Side-chain changes in a nanobody against a mycobacterial AMP-binding enzyme

Target, an AMP-binding enzyme from Mycobacteriaceae (possibly a single domain of it): EQVKIRGYRIELGEIRSALAGLDGIEQAAVIAREDSPGDKRLVGYVTESVTGAADPADIRARLGQRLPAYMVPAAVVVLDALPLTVNGKLNVRALPAPEYIEREKYCAP

Starting nanobody, numbered sequentially along the chain, as is the target: DVQLQESGGGLVQAGGSLRLSCAASGSILSYRAMGWWRQAPGKEREFVARIVPGEPPLLADSVKGRFTISIDSAENTLALQMNRLKPEDTAVYYCFAQRGIRYWGQGTQVTVSS

This is the structural model for those sequences.
């Protein structure tokens, strides 16, 4: 699935695969969210293979080592479980909005 | 939602001990997990320990045998007992809780001098 964000065509599957390939991640999903009008952002959702052993900042940093900066999700949320529909598909509407961390953007010049 | 407040940090000489506490706003046994991460200056955050109610604790290899994690259900707090502290343990220690999503406290500074 492709999305267009700030002039980039982004394959969500590539980001999802990179997330799922990180140590300590059990399941991963990636979506584009528009929580503020006109402000489309990538968000990753992960579950842990060992509860408590994943950290969103570490995950984003490790993704930055593998992917171009524009493909790194603006936020990563650690969930107990990915929400599914009755058909076993990802329930996108049930995914919580993340707290976008402006401090990380400002503190990493 | 979940509010976490760490306490017990401070300055201690190498070989000494500190006990960190984390007060939680809800019943501590209702969380899927609680634990600690730490971040040294200029380094990425690293896992320290976590506890899942009803299961044995899990600790990072770097702290096994020196740190103990426990829940005090009567006080509704999570504790981290840190013994035989080393300068390498110097970091901001963050309490976390998992219930649906991951919640974090504001952190408490631990400084171990030689």
């Amino acid at each position: 699935e492709q999305v267009k964000i700030r002039g980039y065509r982004i394959e969500l599957g590539e980001i999802r695969s990179a997330l799922a390939g990180l140590d300590g991640i059990e399941q991963a999903a990636v979506i584009a969210r528009e929580d503020s009008p006109g402000d489309k952002r990538l968000v990753g959702y992960v579950t842990e293979s060992v509860t408590g052993a994943a950290d969103p900042a570490d995950i984003r940093a490790r993704l930055g080592q593998r992917l171009p900066a524009y493909m790194v999700p603006a936020a990563v949320v650690v969930l107990d479980a990915l929400p599914l529909t009755v058909n076993g598909k990802l329930n996108v509407r049930a995914l919580p909005a993340p707290e976008y961390i402006e401090r990380e953007k400002y503190c990493a010049p | 939602d979940v509010q976490l407040q760490e306490s017990g940090g401070g300055l201690v000489q190498a070989g000494g001990s500190l006990r960190l506490s984390c007060a939680a706003s809800g019943s501590i046994l209702s969380y899927r997990a609680m634990g600690w991460w730490r971040q040294a200056p200029g380094k990425e955050r690293e896992f320290v320990a976590r506890i899942v109610p009803g299961e044995p604790p899990l600790l990072a290899d770097s702290v096994k045998g020196r740190f103990t994690i426990s829940i005090d259900s009567a006080e509704n707090t999570l504790a981290l007992q840190m013994n035989r502290l080393k300068p390498e343990d110097t970091a901001v220690y963050y309490c976390f809780a998992q219930r649906g999503i991951r919640y974090w406290g504001q952190g408490t500074q631990v400084t171990v001098s030689s």

All the structures and binding outcomes below came from computation, and none was measured.

1. G100->H, in the nanobody's CDR3, ranked far lower than the starting design. The glycine had used its backbone to hydrogen-bond with target D80, including a main-chain to main-chain bond. With histidine there, the nanobody could not be placed reliably on the target, so the new side chain may have disturbed that close approach.

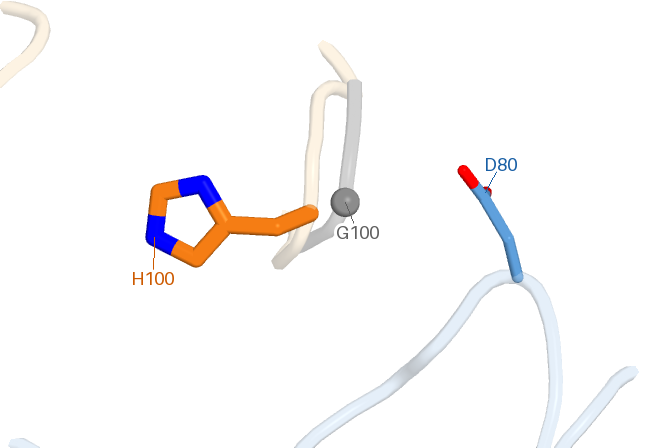
G100->H beside target D80, with the old residue in gray, the new one in orange and the target in blue. Here and below, any dashes link polar atoms that lie close in one sampled model; the text follows the consensus of the predictions, so the two can differ.

2. G100->T also ranked far worse than the incumbent, which was still the starting design. No dependable complex emerged to compare with glycine's bonds to target D80. Threonine branches right next to the backbone and restricts its angles, which could have strained the loop.

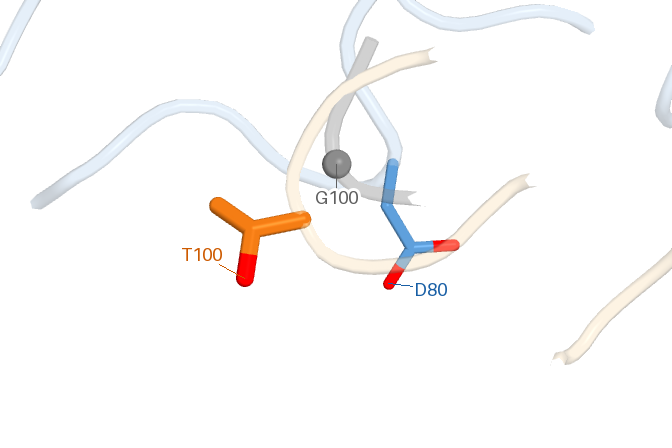
G100->T, shown with target D80.

3. With R102->V, further along CDR3, predicted binding was much weaker. The arginine had formed a salt bridge with target E48, hydrogen-bonded to the backbone of target A54 and rested against target V78. Valine is too short and nonpolar to take over the polar jobs, a likely reason the variant had no well-defined binding mode.

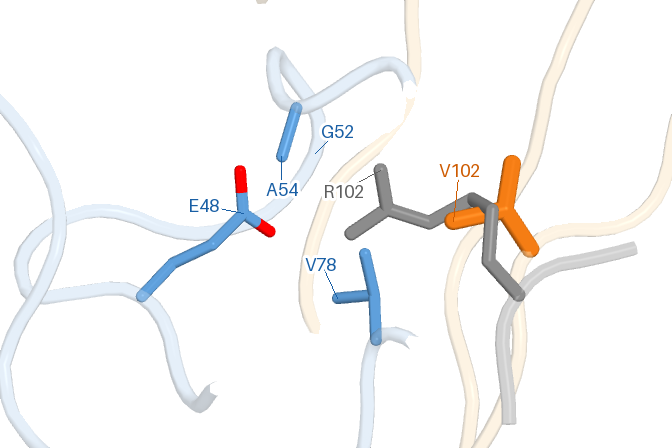
R102->V among target E48, G52, A54 and V78.

4. The CDR3 change Q98->F dropped far below the incumbent in rank. Glutamine had made hydrogen bonds to target D80 and to the backbone of target V78. A phenyl ring adds bulk and can make neither bond, which may explain why the docking became uncertain.

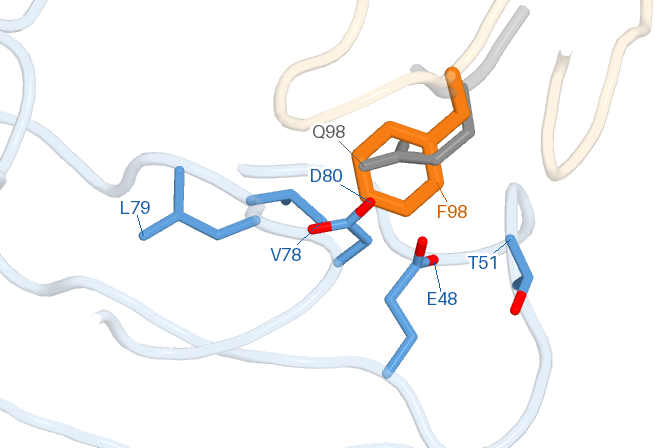
Q98->F with target E48, T51, V78, L79 and D80.

5. G100->Y ranked much lower. As with histidine and threonine, glycine's backbone bonds to target D80 gave way to an unreliable model of the complex. The ring may have been hard to accommodate, though no usable structure showed how.

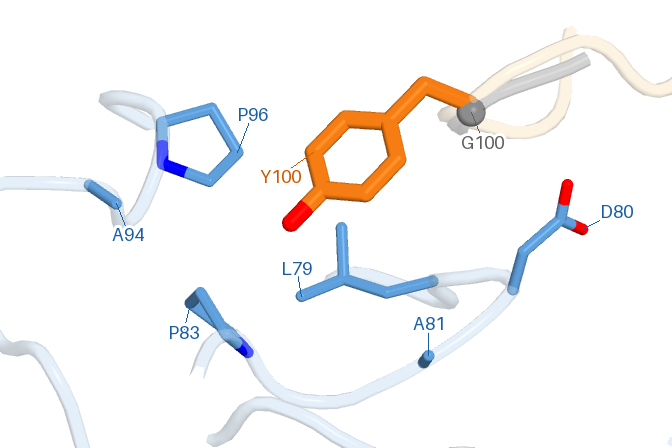
G100->Y near target L79, D80, A81, P83, A94 and P96.

6. L58->M, in CDR2, ranked about level with the incumbent and was not kept. Leucine had only grazed target V50, whereas the longer, more flexible methionine settled against it. Closer hydrophobic contact with this loop residue brought no evident benefit.

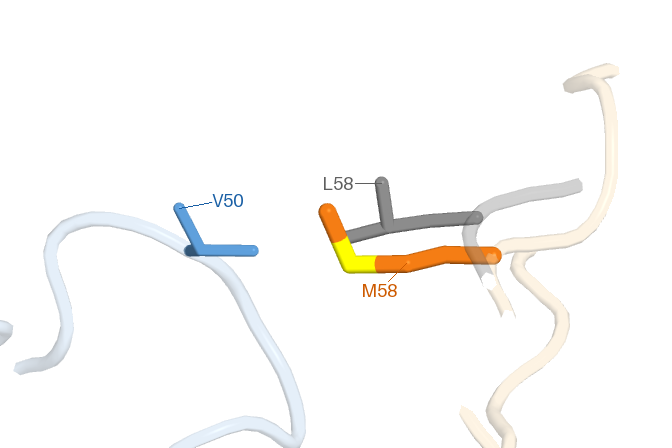
L58->M next to target V50.

7. The variant carrying R50->G, also in CDR2, was predicted to bind far more weakly. The nanobody's arginine had reached across to hydrogen-bond with the backbone of target T51. Glycine offers no side-chain donor and loosens the chain, and either effect could account for the lack of a trustworthy complex.

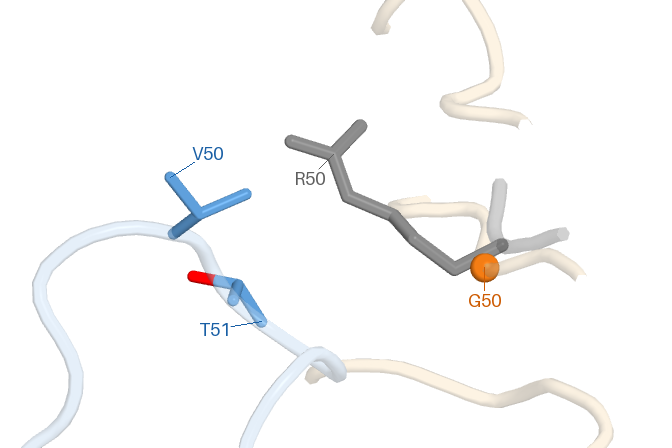
R50->G opposite target V50 and T51.

8. R99->P, in CDR3, ranked worse. Both residues merely brushed target D80, so the differences lay elsewhere. Nanobody Q98 lost its bond to the backbone of target V78, nanobody G100 lost one of its links to target D80, and R32 in CDR1 came away from target T51. New contacts, a hydrogen bond from Q98 to target E48 and packing of nanobody R102 against target G52, did not compensate. Proline's rigid ring probably bent the loop out of its favored shape.

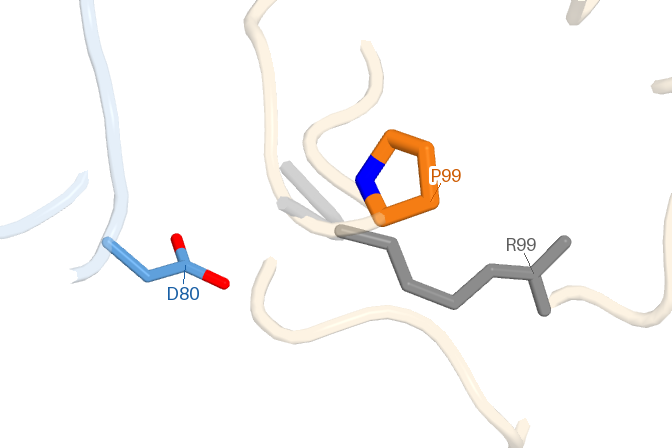
R99->P alongside target D80.

9. R102->G fell a long way in the ranking. Removing the side chain took away the means of bonding to target E48 and A54 and of covering target V78, and the nanobody's position became uncertain. Since glycine failed as valine had, the missing arginine looked more important than any clash from valine.

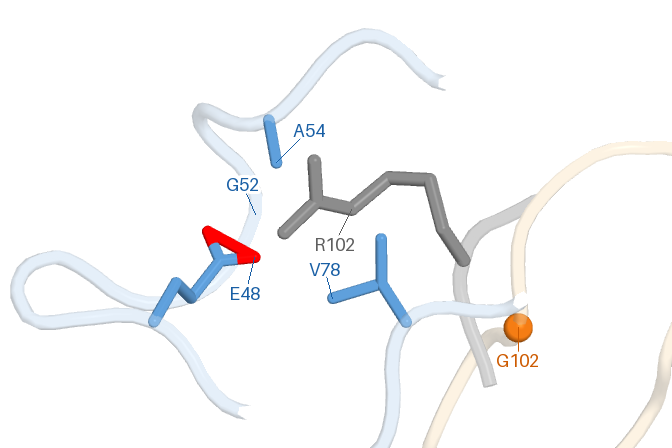
R102->G with target E48, G52, A54 and V78.

10. R102->Y likewise ranked far lower, with no credible bound structure. Tyrosine has length and a hydroxyl that can donate a hydrogen bond, but it cannot replace arginine's salt bridge to target E48. This pointed toward a need for positive charge, although the stiff ring may also have fitted poorly.

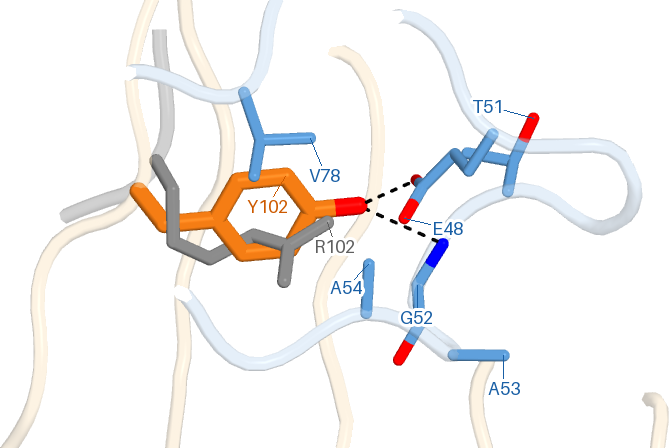
R102->Y among target E48, T51, G52, A53, A54 and V78.

11. F96->A, at the base of CDR3, ranked higher and became the incumbent. Phenylalanine had lain against target G52, while alanine made no lasting contact with the target. Its neighbors rearranged: nanobody W37 and R50 now pressed against target G52, and nanobody V52 met target T51. In exchange, framework W37 gave up its hydrogen bond to the target G52 backbone and its contact with target A54, and framework F47 left target G52. Removing the ring plausibly let this target loop sit more comfortably against the nanobody.

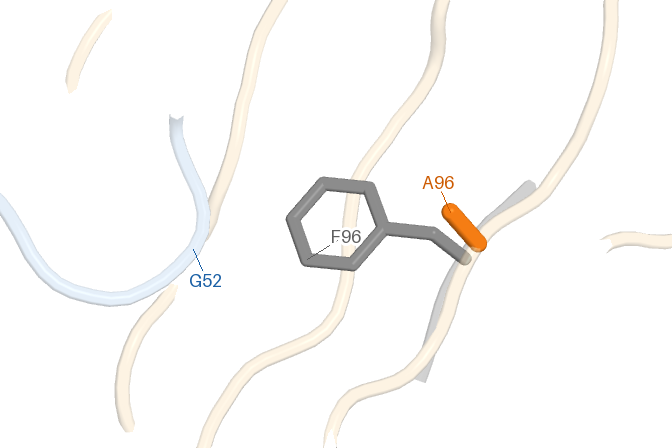
F96->A facing target G52.

12. Added to F96->A, the change R99->H was predicted to bind more tightly and was carried forward. Histidine, like arginine, made only glancing contact with target D80, so the contacts did not explain the gain. Unlike proline, it kept an ordinary backbone, and the surrounding bonds survived.

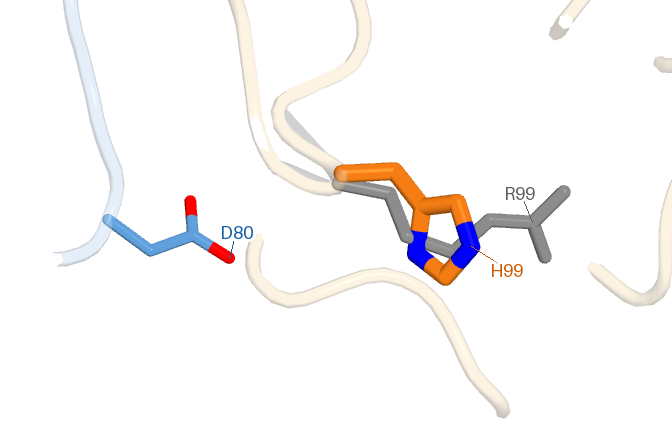
R99->H beside target D80.

13. G100->A ranked far below the new incumbent. Adding just a methyl group replaced the backbone pairing with target D80 by a complex too uncertain to interpret. Sheer bulk was therefore an unlikely explanation for the losses at this position.

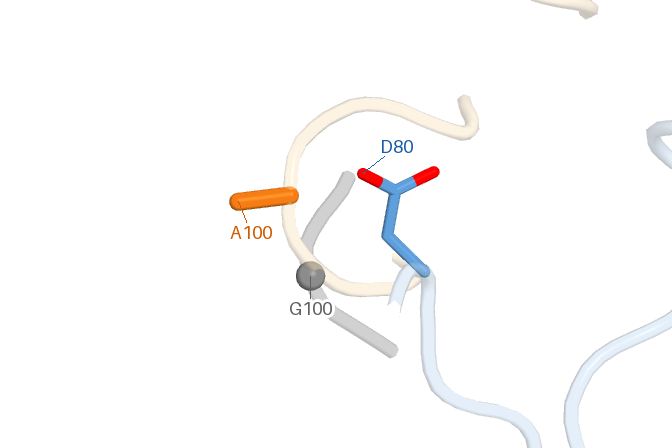
G100->A, shown with target D80.

14. For I101->G, in CDR3, the ranking was worse. Isoleucine had lain against V77 on a target strand, whereas glycine only skimmed target V78 and D80. Nanobody R102 also lost the main-chain hydrogen bond it made with target V78 in the incumbent. The isoleucine thus seemed both to supply hydrophobic contact and to hold the neighboring backbone against the strand.

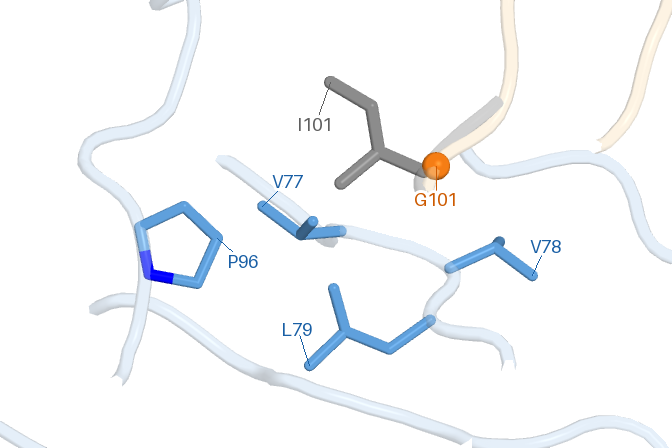
I101->G near target V77, V78, L79 and P96.

15. G100->K left the ranking essentially unchanged, and glycine stayed. Lysine preserved the backbone bonds to target D80, while nanobody W37 lost contact with target D55. Glycine was evidently not the only residue that could hold this arrangement. A positive charge near the acidic D80 might have offset the cost of a side chain, but no salt bridge appeared, so the tolerance remained unexplained.

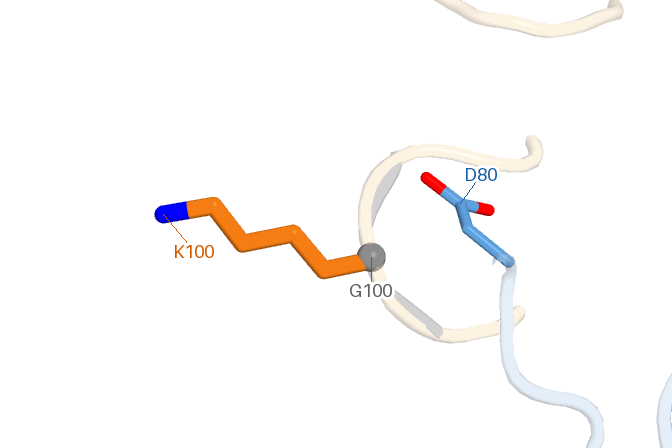
G100->K next to target D80.

16. R102->K ranked better and joined F96->A and R99->H in the incumbent. Lysine retained the salt bridge to target E48, the hydrogen bond to the target A54 backbone, and both the main-chain bond and the packing with target V78. Only arginine's contact with target G52 disappeared. Taken with valine, glycine and tyrosine, this suggested that the site favored a positive charge on a long, flexible arm. Lysine's smaller tip may have fitted more easily, though no new contact accounted for the gain.

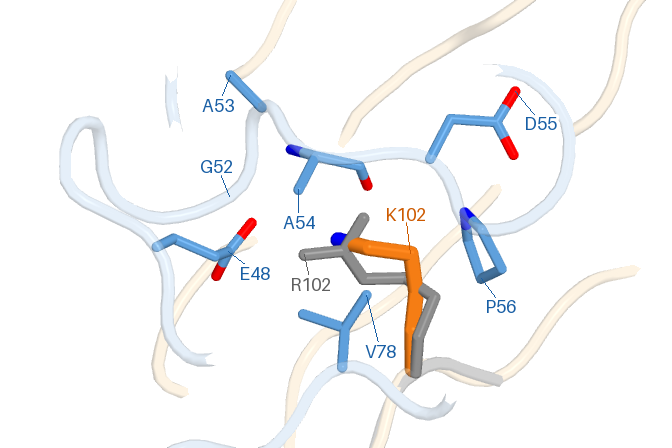
R102->K among target E48, G52, A53, A54, D55, P56 and V78.

17. Predicted binding was far weaker with G100->W. Where glycine had paired with target D80, the large indole left no convincing placement of the nanobody, in line with every replacement here except lysine.

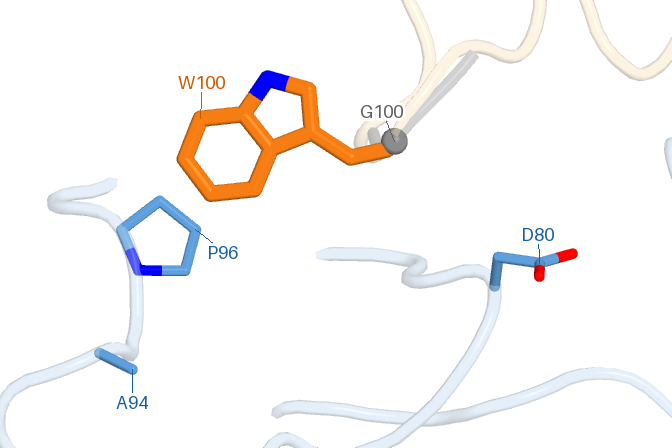
G100->W with target D80, A94 and P96.

18. V52->M, in the nanobody's CDR2, ranked lower. Methionine touched target T51 just as valine had, but nanobody A33 lost its own contact with that threonine. The longer side chain may have held T51 away from CDR1.

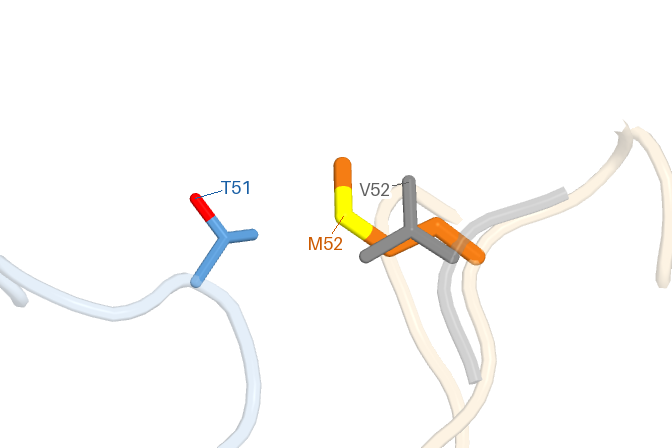
V52->M against target T51.

19. A33->T, in CDR1, also ranked worse than the incumbent. Threonine kept alanine's contact with target T51 and additionally reached target G52, as did nanobody W37. The extra contacts did not explain the decline, though a branched, polar side chain may have crowded this loop or buried its hydroxyl without a partner.

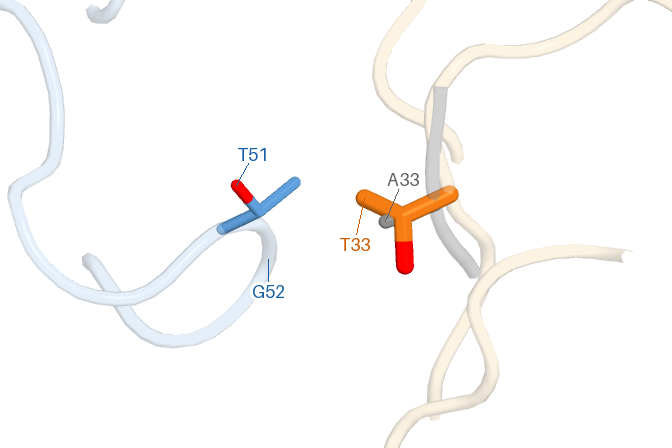
A33->T facing target T51 and G52.

The best design overall combined F96->A, R99->H and R102->K. It ranked far higher than the start, and its interface was predicted with confidence.

Final nanobody: DVQLQESGGGLVQAGGSLRLSCAASGSILSYRAMGWWRQAPGKEREFVARIVPGEPPLLADSVKGRFTISIDSAENTLALQMNRLKPEDTAVYYCAAQHGIKYWGQGTQVTVSS

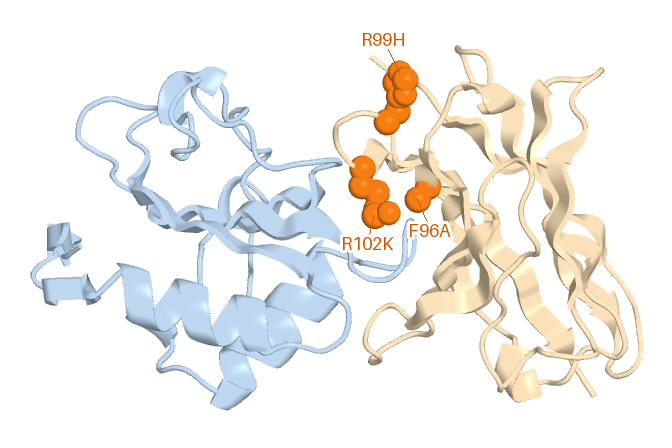
The whole final complex, with the target in pale blue, the nanobody in pale orange and the side chains that differ from the start as orange spheres.

Against this target, the predictions favored a CDR3 laid closely along target V77 to D80. That meant glutamine at nanobody position 98 to hydrogen-bond with target V78 and D80, glycine at 100 for backbone pairing with target D80, and a hydrophobic isoleucine at 101 against target V77. Position 102 called for a long, positively charged side chain to reach target E48 and the A54 backbone, with lysine preferred over arginine. Histidine was the best residue tried at 99, for reasons the contacts left open.

Around the target loop from T51 to D55, the models favored keeping nanobody R50 as a donor to the target T51 backbone and using compact side chains nearby: alanine at 33 and 96, and valine at 52. Nanobody R32, W37, F47 and W104 supplied further packing, and R45 formed a salt bridge with target D55, but none of these was varied.

The predictions argued against uncharged residues at nanobody position 102, proline at 99, phenylalanine at 98, glycine at 50 or 101, and larger side chains at 33 or 52. Position 100 was best left alone, since lysine only broke even and every other replacement ranked far lower. Extra contact was a poor guide by itself: it did not help at 58 or 33, while removing a contacting ring at 96 improved the ranking.